Designing a nanobody against a putative immunity protein from Micrococcales

Target sequence (possibly one domain of the protein): MPILPRERDPRLITIRRGGTLTDEHHVLLARWALTCAEHVLPLFARESDDDRPAEALRVGHAWTRSEATMRDAHNAAFQANAAGRGLSDPARFAALSAGQAVAVA

Starting nanobody: QVQLVESGGGLVQAGGSLRLSCAASGFTVSNYITWWYRQAPGKEREWVAAISKRIGYKWYADSVKGRFTISRDNAKNTVYLQMNSLKPEDTAVYYCNVKSRRGDGPLREYWGQGTQVTVSA

Structure prediction before any mutation:
């Protein structure tokens, strides 16, 4: 789902448990978000050796395969967000991107 | 003393393969995120692959996904970059890089000297 909501397409909302495929599309959206976060992870790594953003991506992918729970994903999101504290904006946003991607679960 | 030494570069025809090695000494490589970067003449240095610390999560730049594979052999304290289906645009000096922090000290960054990869048409 978009980071900044505006009028939402019903196909995305579903979505909110209406149904359907929503579960399949939910997984596809999560995979897409994880891929986006991977692209910016180097910005975080320029300032930190903290593994929590990468761990969040690992957990997110595990969730898309039913190998991790939603609780695991949300815990990992919290940890990835925390890893960015005190870093420059690009590095902090990269850590937050990993946290937001895994929080799609 | 911390040291990274790249090897395995060379001249290869398009479509060929090379395996680069980054041998680490002075620290345990699996305790740090390891990056491979490359720099072609006249271009900025760009990352191509990385492997996380202990969990070993791997990620790649779009330009190399499906062709390059990063790996780590903890017993040899070495990180590898397997490069398949090489293209002339992969020609560059390849560097490995790690970053480390001791306690609450500053983040330190270490680079190898690089190894040349040349891919001929």
């Amino acid at each position: 789902m978009p980071i900044l909501p505006r009028e939402r397409d019903p196909r995305l909302i579903t979505i909110r448990r209406g149904g359907t495929l929503t579960d399949e599309h939910h997984v596809l959206l999560a995979r897409w978000a994880l891929t986006c976060a991977e692209h910016v992870l180097p910005l975080f790594a320029r300032e930190s050796d903290d593994d929590r953003p990468a761990e969040a991506l690992r957990v997110g992918h595990a969730w898309t395969r039913s190998e991790a729970t939603m609780r695991d994903a949300h815990n990992a999101a919290f940890q990835a967000n925390a890893a960015g504290r005190g870093l420059s904006d690009p590095a902090r946003f990269a850590a937050l991107s990993a946290g937001q991607a895994v929080a799609v679960a | 003393q911390v040291q990274l030494v790249e090897s395995g570069g060379g001249l290869v025809q398009a479509g060929g393969s090379l395996r680069l090695s980054c041998a680490a000494s002075g620290f345990t490589v699996s305790n740090y995120i390891t990056w491979w970067y490359r720099q072609a003449p006249g271009k900025e240095r760009e990352w191509v692959a990385a492997i996380s610390k202990r969990i070993g999560y791997k990620w790649y730049a779009d330009s190399v996904k499906g062709r390059f594979t990063i790996s780590r052999d903890n017993a040899k304290n070495t990180v590898y970059l397997q490069m398949n289906s090489l293209k002339p645009e992969d020609t560059a000096v390849y560097y490995c890089n790690v970053k480390s922090r001791r306690g609450d000290g500053p983040l330190r960054e270490y680079w190898g000297q690089g190894t040349q990869v040349t891919v001929s048409a």

The site combines helical surface with an acidic loop, target Ser48 to Asp51. The helices offer nonpolar side chains such as Leu41, Pro42, Ala45 and Ala54 among charged ones such as Glu38, Arg46 and Glu55. The nanobody meets them with its three binding loops, CDR1 to CDR3, and part of its framework.

All structures here are models, and every verdict on binding is a prediction from a computed interface score, not a measurement. Residues are numbered sequentially along each chain, without an antibody scheme. Substitutions are always in the nanobody, and each design is made from and compared with the parent, the best design so far.

1. What follows from Ser52 to Thr and Lys53 to Met in CDR2, with Arg101 to Met in CDR3? Result: The trio is predicted to stabilize the complex and is carried forward. Met101 keeps the backbone hydrogen bond to target Asp49 and adds packing against that residue and Ser48. Met53 gives up the lysine's hold on target Asp49 and Asp51, but neighboring Arg54 now forms a salt bridge with Asp51. Thr52, like the serine, only grazes the target. No single substitution can be credited.

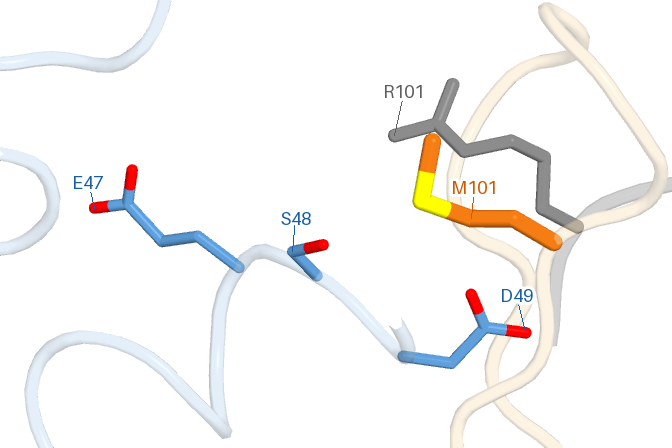
Arg101 to Met beside target Glu47, Ser48 and Asp49, with the old side chain gray, the new one orange and target residues blue. Only one of the repeated predictions is pictured each time, with dashes for its possible hydrogen bonds; the discussion ignores those that don't recur across predictions.

2. How does Ile33 to Trp in CDR1 fare with Ser100 to Lys in CDR3? Result: This design is far inferior by the score, and no reliable binding arrangement emerges. In the parent, Ile33 fits against target Ala45 and Asp49, while Ser100 brushes Asp49. Both replacements are much larger, so crowding is a plausible cause.

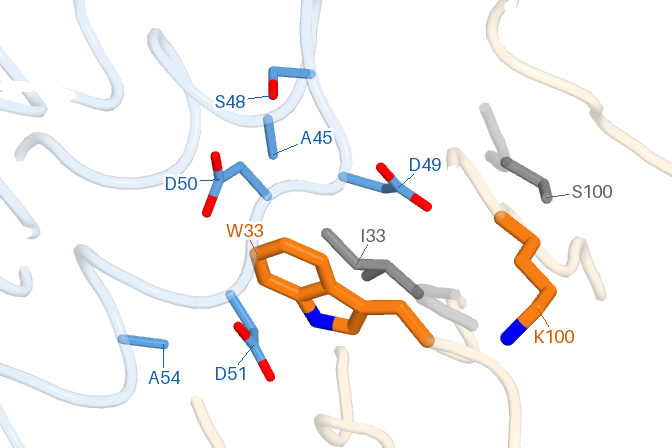
Ile33 to Trp and Ser100 to Lys near target Ala45, Asp49 and Asp51.

3. What about Asn31 to Lys in CDR1 and Ser100 to Thr in CDR3? Result: The pair is superior by the score, and this design becomes the parent. Both old residues made only glancing contact with the target's acidic loop. Lys31 now forms a salt bridge with Asp49 and lies against Asp51, while Thr100 hydrogen-bonds to Asp49. A long, positive side chain suits these carboxylates, though either substitution may contribute.

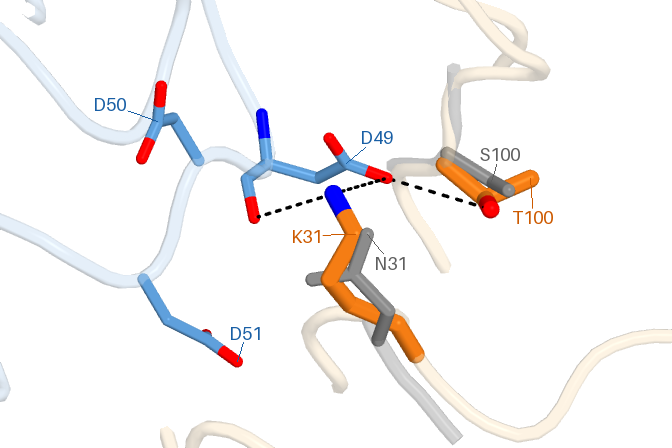
Asn31 to Lys and Ser100 to Thr beside target Asp49, Asp50 and Asp51.

4. What happens with Ile55 to Leu and Tyr57 to Thr in CDR2, plus Leu107 to Gly in CDR3? Result: They are predicted to destabilize the complex greatly, leaving its geometry uncertain. The parent's Tyr57 hydrogen-bonds to target Glu38 and rests against Leu41, Ala54, Leu57 and Arg58, a span threonine is unlikely to cover. Glycine has no side chain to replace Leu107 against target Glu47 and Ser48. These losses could mask any effect of Leu55.

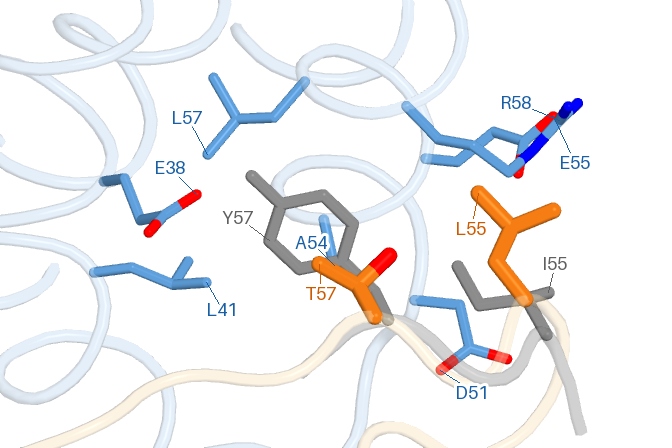
Tyr57 to Thr and Ile55 to Leu, overlaid on the parent's pose, near target Glu38, Ala54, Glu55 and Leu57.

5. Where do Lys31 to Asn and Met101 to Arg, both returns to starting residues, lead? Result: By the score, the design is far inferior. Asn31 loses the salt bridge to target Asp49, and Arg101 keeps the backbone hydrogen bond without methionine's packing. Thr100 also loses its hydrogen bond, and Ile33 and Ile55 slip off target Ala45 and Asp51, respectively. New contact between Thr52 and target Asp51 apparently cannot compensate.

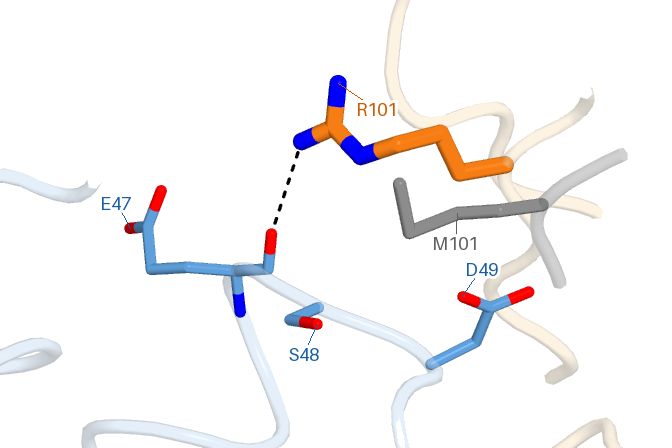
Met101 to Arg beside target Glu47, Ser48 and Asp49.

6. How does the complex respond to Tyr57 to Asp in CDR2 and Leu107 to Arg in CDR3? Result: A large destabilization is predicted, with no dependable placement of the nanobody. Aspartate removes the ring that covers the target helices and would put negative charge near target Glu38. Arginine might seem a match for target Glu47, but any benefit is invisible in this pairing.

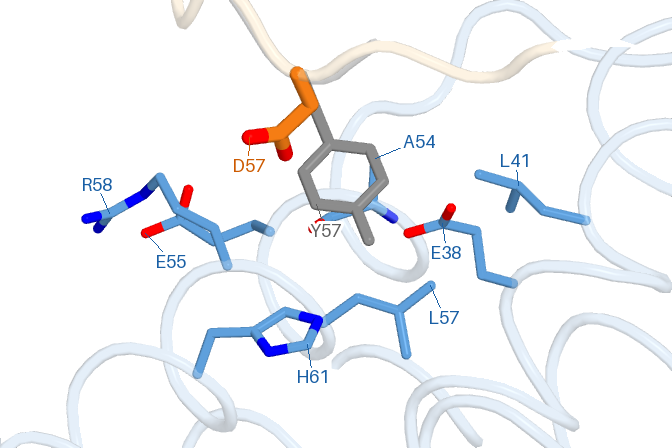
Tyr57 to Asp, overlaid on the parent's pose, among target Glu38, Leu41, Ala54, Leu57 and Arg58.

7. What comes of Lys58 to Arg in CDR2 with Met101 to Glu in CDR3? Result: The design proves far inferior by the score, and its docking is unresolved. Lys58 only skims target Glu38, and arginine preserves its charge. The likelier culprit is Glu101, which would set a carboxylate beside target Glu47 and Asp49, where methionine is uncharged.

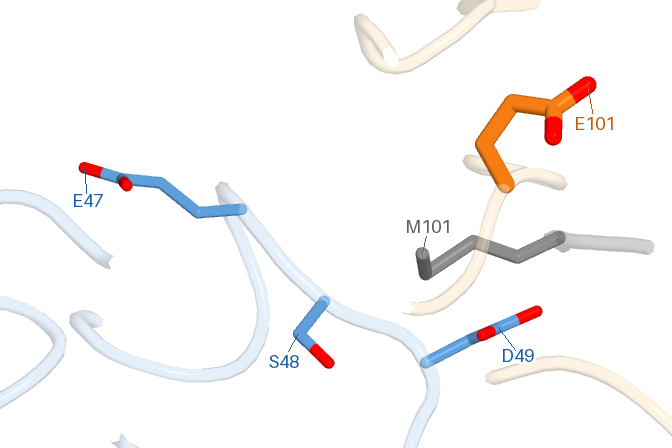
Met101 to Glu next to target Glu47, Ser48 and Asp49.

8. What is the effect of Ile55 to Arg in CDR2 and Thr100 to Arg in CDR3? Result: Together they are predicted to destabilize the complex severely, and the model settles on no trustworthy arrangement. Ile55 had nestled against target Asp51, Ala54 and Glu55, and Thr100 had hydrogen-bonded to Asp49. Arginine complements the nearby charges but may be too long for these close contacts.

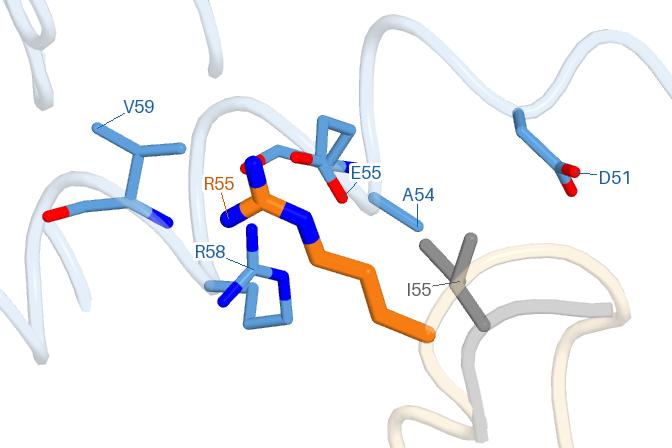
Ile55 to Arg, overlaid on the parent's pose, near target Asp51, Ala54, Glu55 and Arg58.

9. How do Lys31 to Leu in CDR1 and Met101 to Ala in CDR3 compare with the parent? Result: The score rates them far inferior. Leucine cannot form a salt bridge and makes no lasting target contact. Ala101 retains the backbone hydrogen bond to target Asp49 but loses the packing, which suggests that the side chain supplies that part. Leu107 gains contact with target Asp49, while Ile33 loses its contacts and Tyr57 leaves target Leu41.

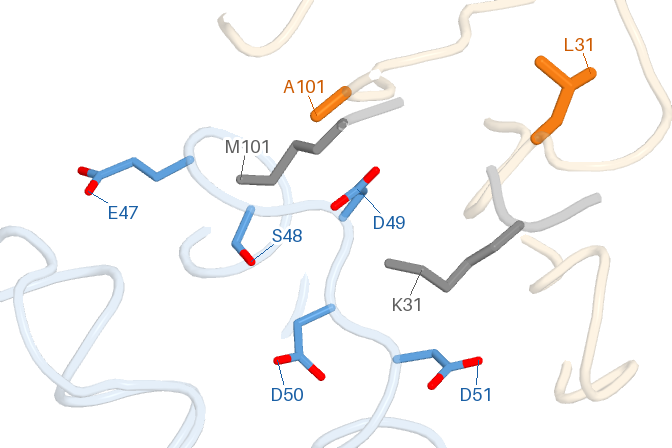
Met101 to Ala and Lys31 to Leu along target Glu47 to Asp51.

10. What do Ile33 to Phe and Trp35 to Pro in CDR1 do alongside Leu107 to Asp in CDR3? Result: The complex is predicted to be strongly destabilized, with no clear binding mode. Proline removes the broad ring lying on target Pro42 and Ala45 and may distort the nanobody's strand. Phe33 adds bulk near target Ala45, and Asp107 would bring like charge toward target Glu47. Any of these could be responsible.

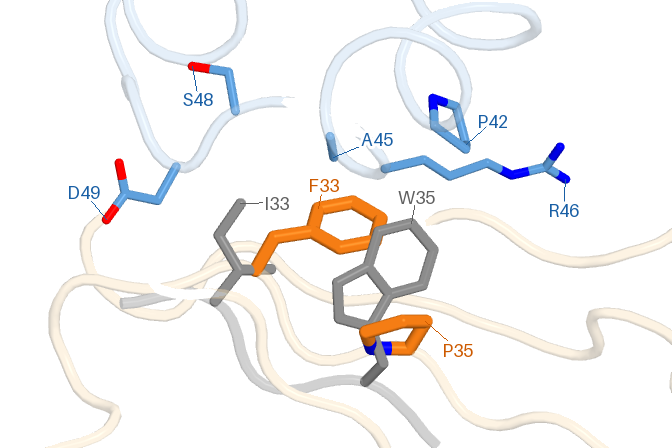
Ile33 to Phe and Trp35 to Pro near target Pro42, Ala45 and Asp49.

11. What if CDR2 takes both Ile55 to Arg and Tyr57 to Lys? Result: This version is far inferior by the score and cannot be placed reliably. Both parent residues cover target Ala54. Flexible, charged replacements probably fit that nonpolar spot poorly, despite target Glu38 and Glu55 nearby, and target Arg58 could repel them.

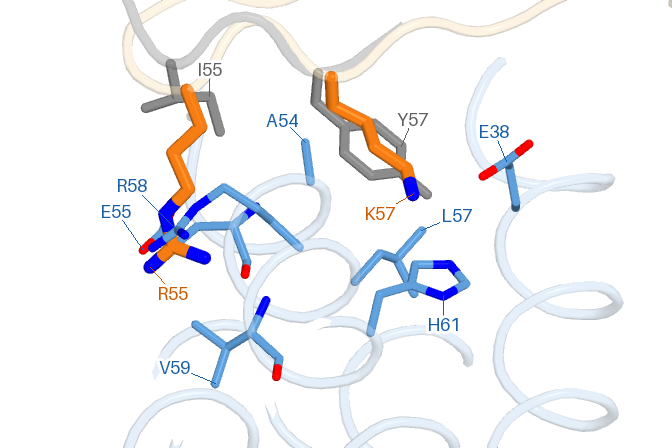
Tyr57 to Lys and Ile55 to Arg, overlaid on the parent's pose, near target Glu38, Ala54, Glu55 and Arg58.

12. How do Lys31 to Gly, Arg54 to Ala and Leu107 to Ile, spread across the CDRs, turn out? Result: Heavy destabilization is predicted, and the orientation is uncertain. The first two remove the salt bridges to target Asp49 and Asp51. That seems a likelier explanation than the modest change of shape against target Glu47 and Ser48.

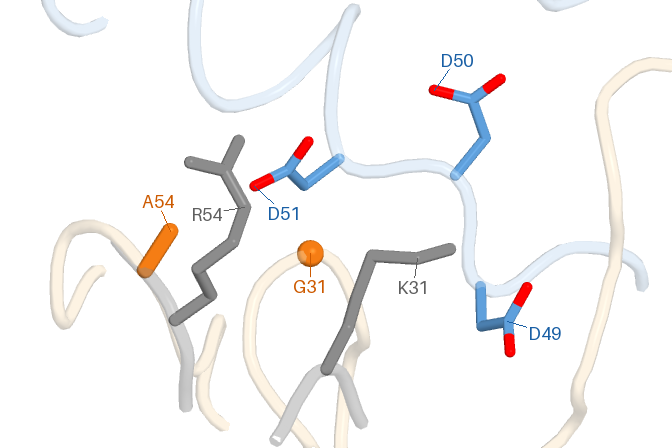
Lys31 to Gly and Arg54 to Ala beside target Asp49, Asp50 and Asp51.

13. What follows from Arg54 to Met and Tyr57 to Arg in CDR2? Result: The design is far inferior by the score, and it docks differently. Met54 now lies against target His61, with a backbone hydrogen bond to Glu38, while Arg57 hydrogen-bonds to target His39. These contacts seem a poor exchange for the salt bridge to target Asp51 and the tyrosine's broad footprint.

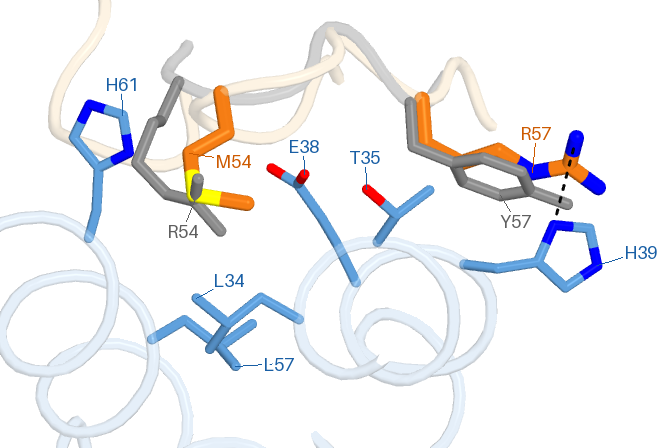
Tyr57 to Arg and Arg54 to Met, with the parent overlaid on the new pose, near target Glu38, His39 and His61.

14. How does Thr52 to Arg in CDR2 fare with Leu107 to His in CDR3? Result: The pair is predicted to destabilize the complex sharply, and no convincing arrangement appears. Thr52 makes only light contact with target Asp51 and Ala54, but that need not mean there is room for arginine. Histidine also replaces leucine's nonpolar surface against target Glu47 and Ser48 with a polar ring.

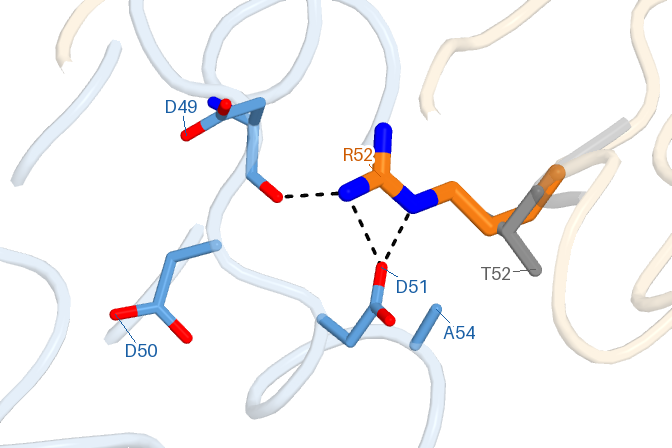
Thr52 to Arg near target Asp49, Asp51 and Ala54.

15. What about Lys31 to Asn in CDR1 with Lys99 to Arg in CDR3? Result: They give a design that is far inferior by the score. Arg99 rests on target Arg46 just as the lysine does. Asn31, however, only brushes the acidic loop, and Ile33 loses contact with target Asp49. The missing salt bridge is the most evident explanation, consistent with design 5.

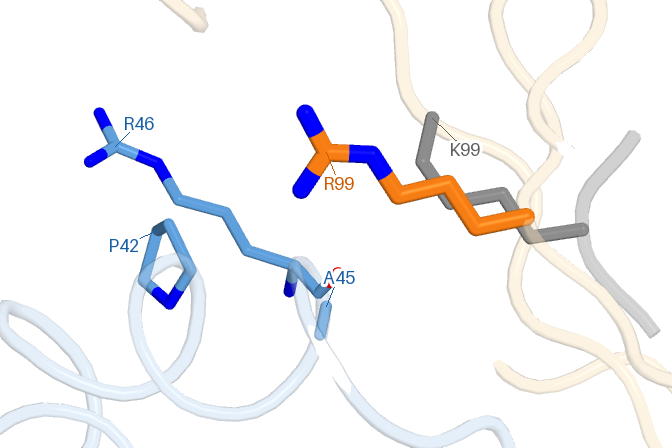
Lys99 to Arg beside target Pro42, Ala45 and Arg46.

16. What happens when Lys31 to Asn and Lys99 to Arg are joined by Met53 to Arg in CDR2? Result: The prediction is a large destabilization, now without a reliable docking. Met53 has no persistent target contact in the parent. A positive charge there, though near the acidic loop, apparently does not stand in for Lys31.

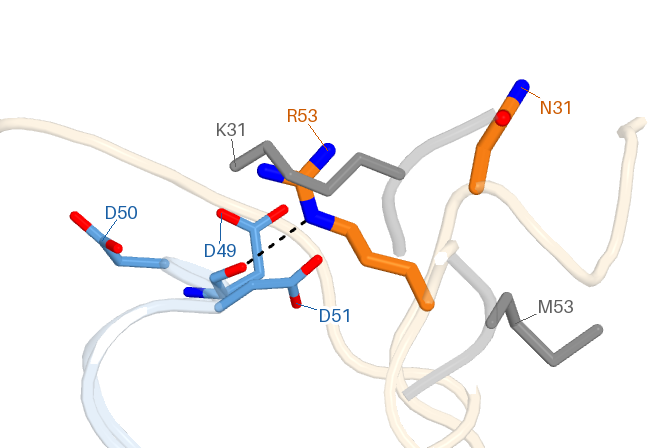
Met53 to Arg and Lys31 to Asn near target Asp49, Asp50 and Asp51.

17. What is the effect of Ile33 to Leu and Thr34 to Ser in CDR1? Result: These substitutions are predicted to stabilize the complex and are carried forward. Leu33 meets target Ala45 and Asp49 just as isoleucine did, and neither residue at position 34 holds a target contact. The contacts do not explain the gain, though a subtly better fit is possible.

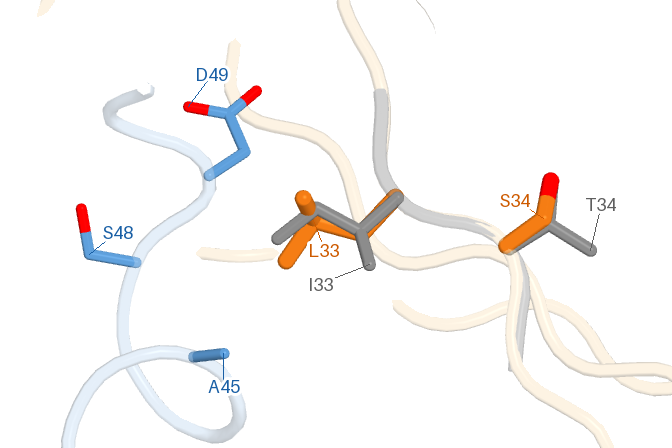
Ile33 to Leu and Thr34 to Ser near target Ala45, Ser48 and Asp49.

18. Where does Ile55 to Lys in CDR2 lead, with Thr100 to His and Leu107 to Arg in CDR3? Result: The combination is far inferior by the score, and its binding mode is undetermined. Charged chains replace nonpolar packing against target Ala54 and against target Glu47 and Ser48. Histidine also adds bulk where Thr100, in this parent, only grazes target Asp49. Their separate effects are unknown.

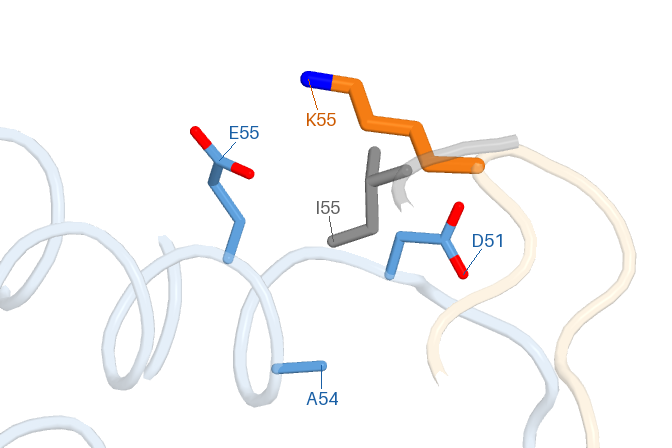
Ile55 to Lys beside target Asp51, Ala54 and Glu55.

Design 17 is the best overall, far superior to the start by the score and with a confidently modeled interface. It carries Asn31 to Lys, Ile33 to Leu, Thr34 to Ser, Ser52 to Thr, Lys53 to Met, Ser100 to Thr and Arg101 to Met.

Final nanobody: QVQLVESGGGLVQAGGSLRLSCAASGFTVSKYLSWWYRQAPGKEREWVAAITMRIGYKWYADSVKGRFTISRDNAKNTVYLQMNSLKPEDTAVYYCNVKTMRGDGPLREYWGQGTQVTVSA

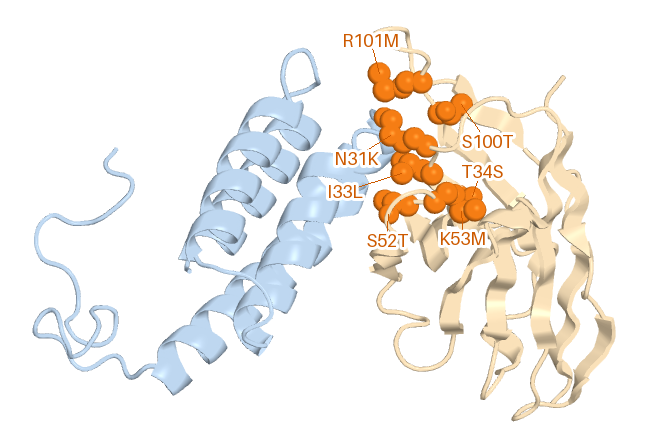
The whole final complex, with the target pale blue, the nanobody pale orange and side chains that differ from the start as orange spheres.

For this target, the predictions favor well-placed positive charges at the acidic loop: Lys31 paired with target Asp49, and Arg54 with target Asp51. Around that loop they favor uncharged packing, from Leu33 on target Ala45 and Asp49, Met101 on target Ser48 and Asp49, and Leu107 on target Glu47 and Ser48. Across the helices they favor aromatic and aliphatic cover, with Trp35, Trp47 and Trp59 around target Pro42, Ile55 on target Ala54, and Tyr57 spanning the surface while hydrogen-bonding to target Glu38. Lys99 rests on target Arg46.

The predictions disfavor losing Lys31 or Tyr57, aromatic bulk at position 33, large residues at 52 or 100, and acidic ones at 57, 101 or 107. They also disfavor trading the packing at 55, 57 or 107 for positive charge merely because the site is acidic. Since every design combines substitutions, these single-position preferences remain inferences.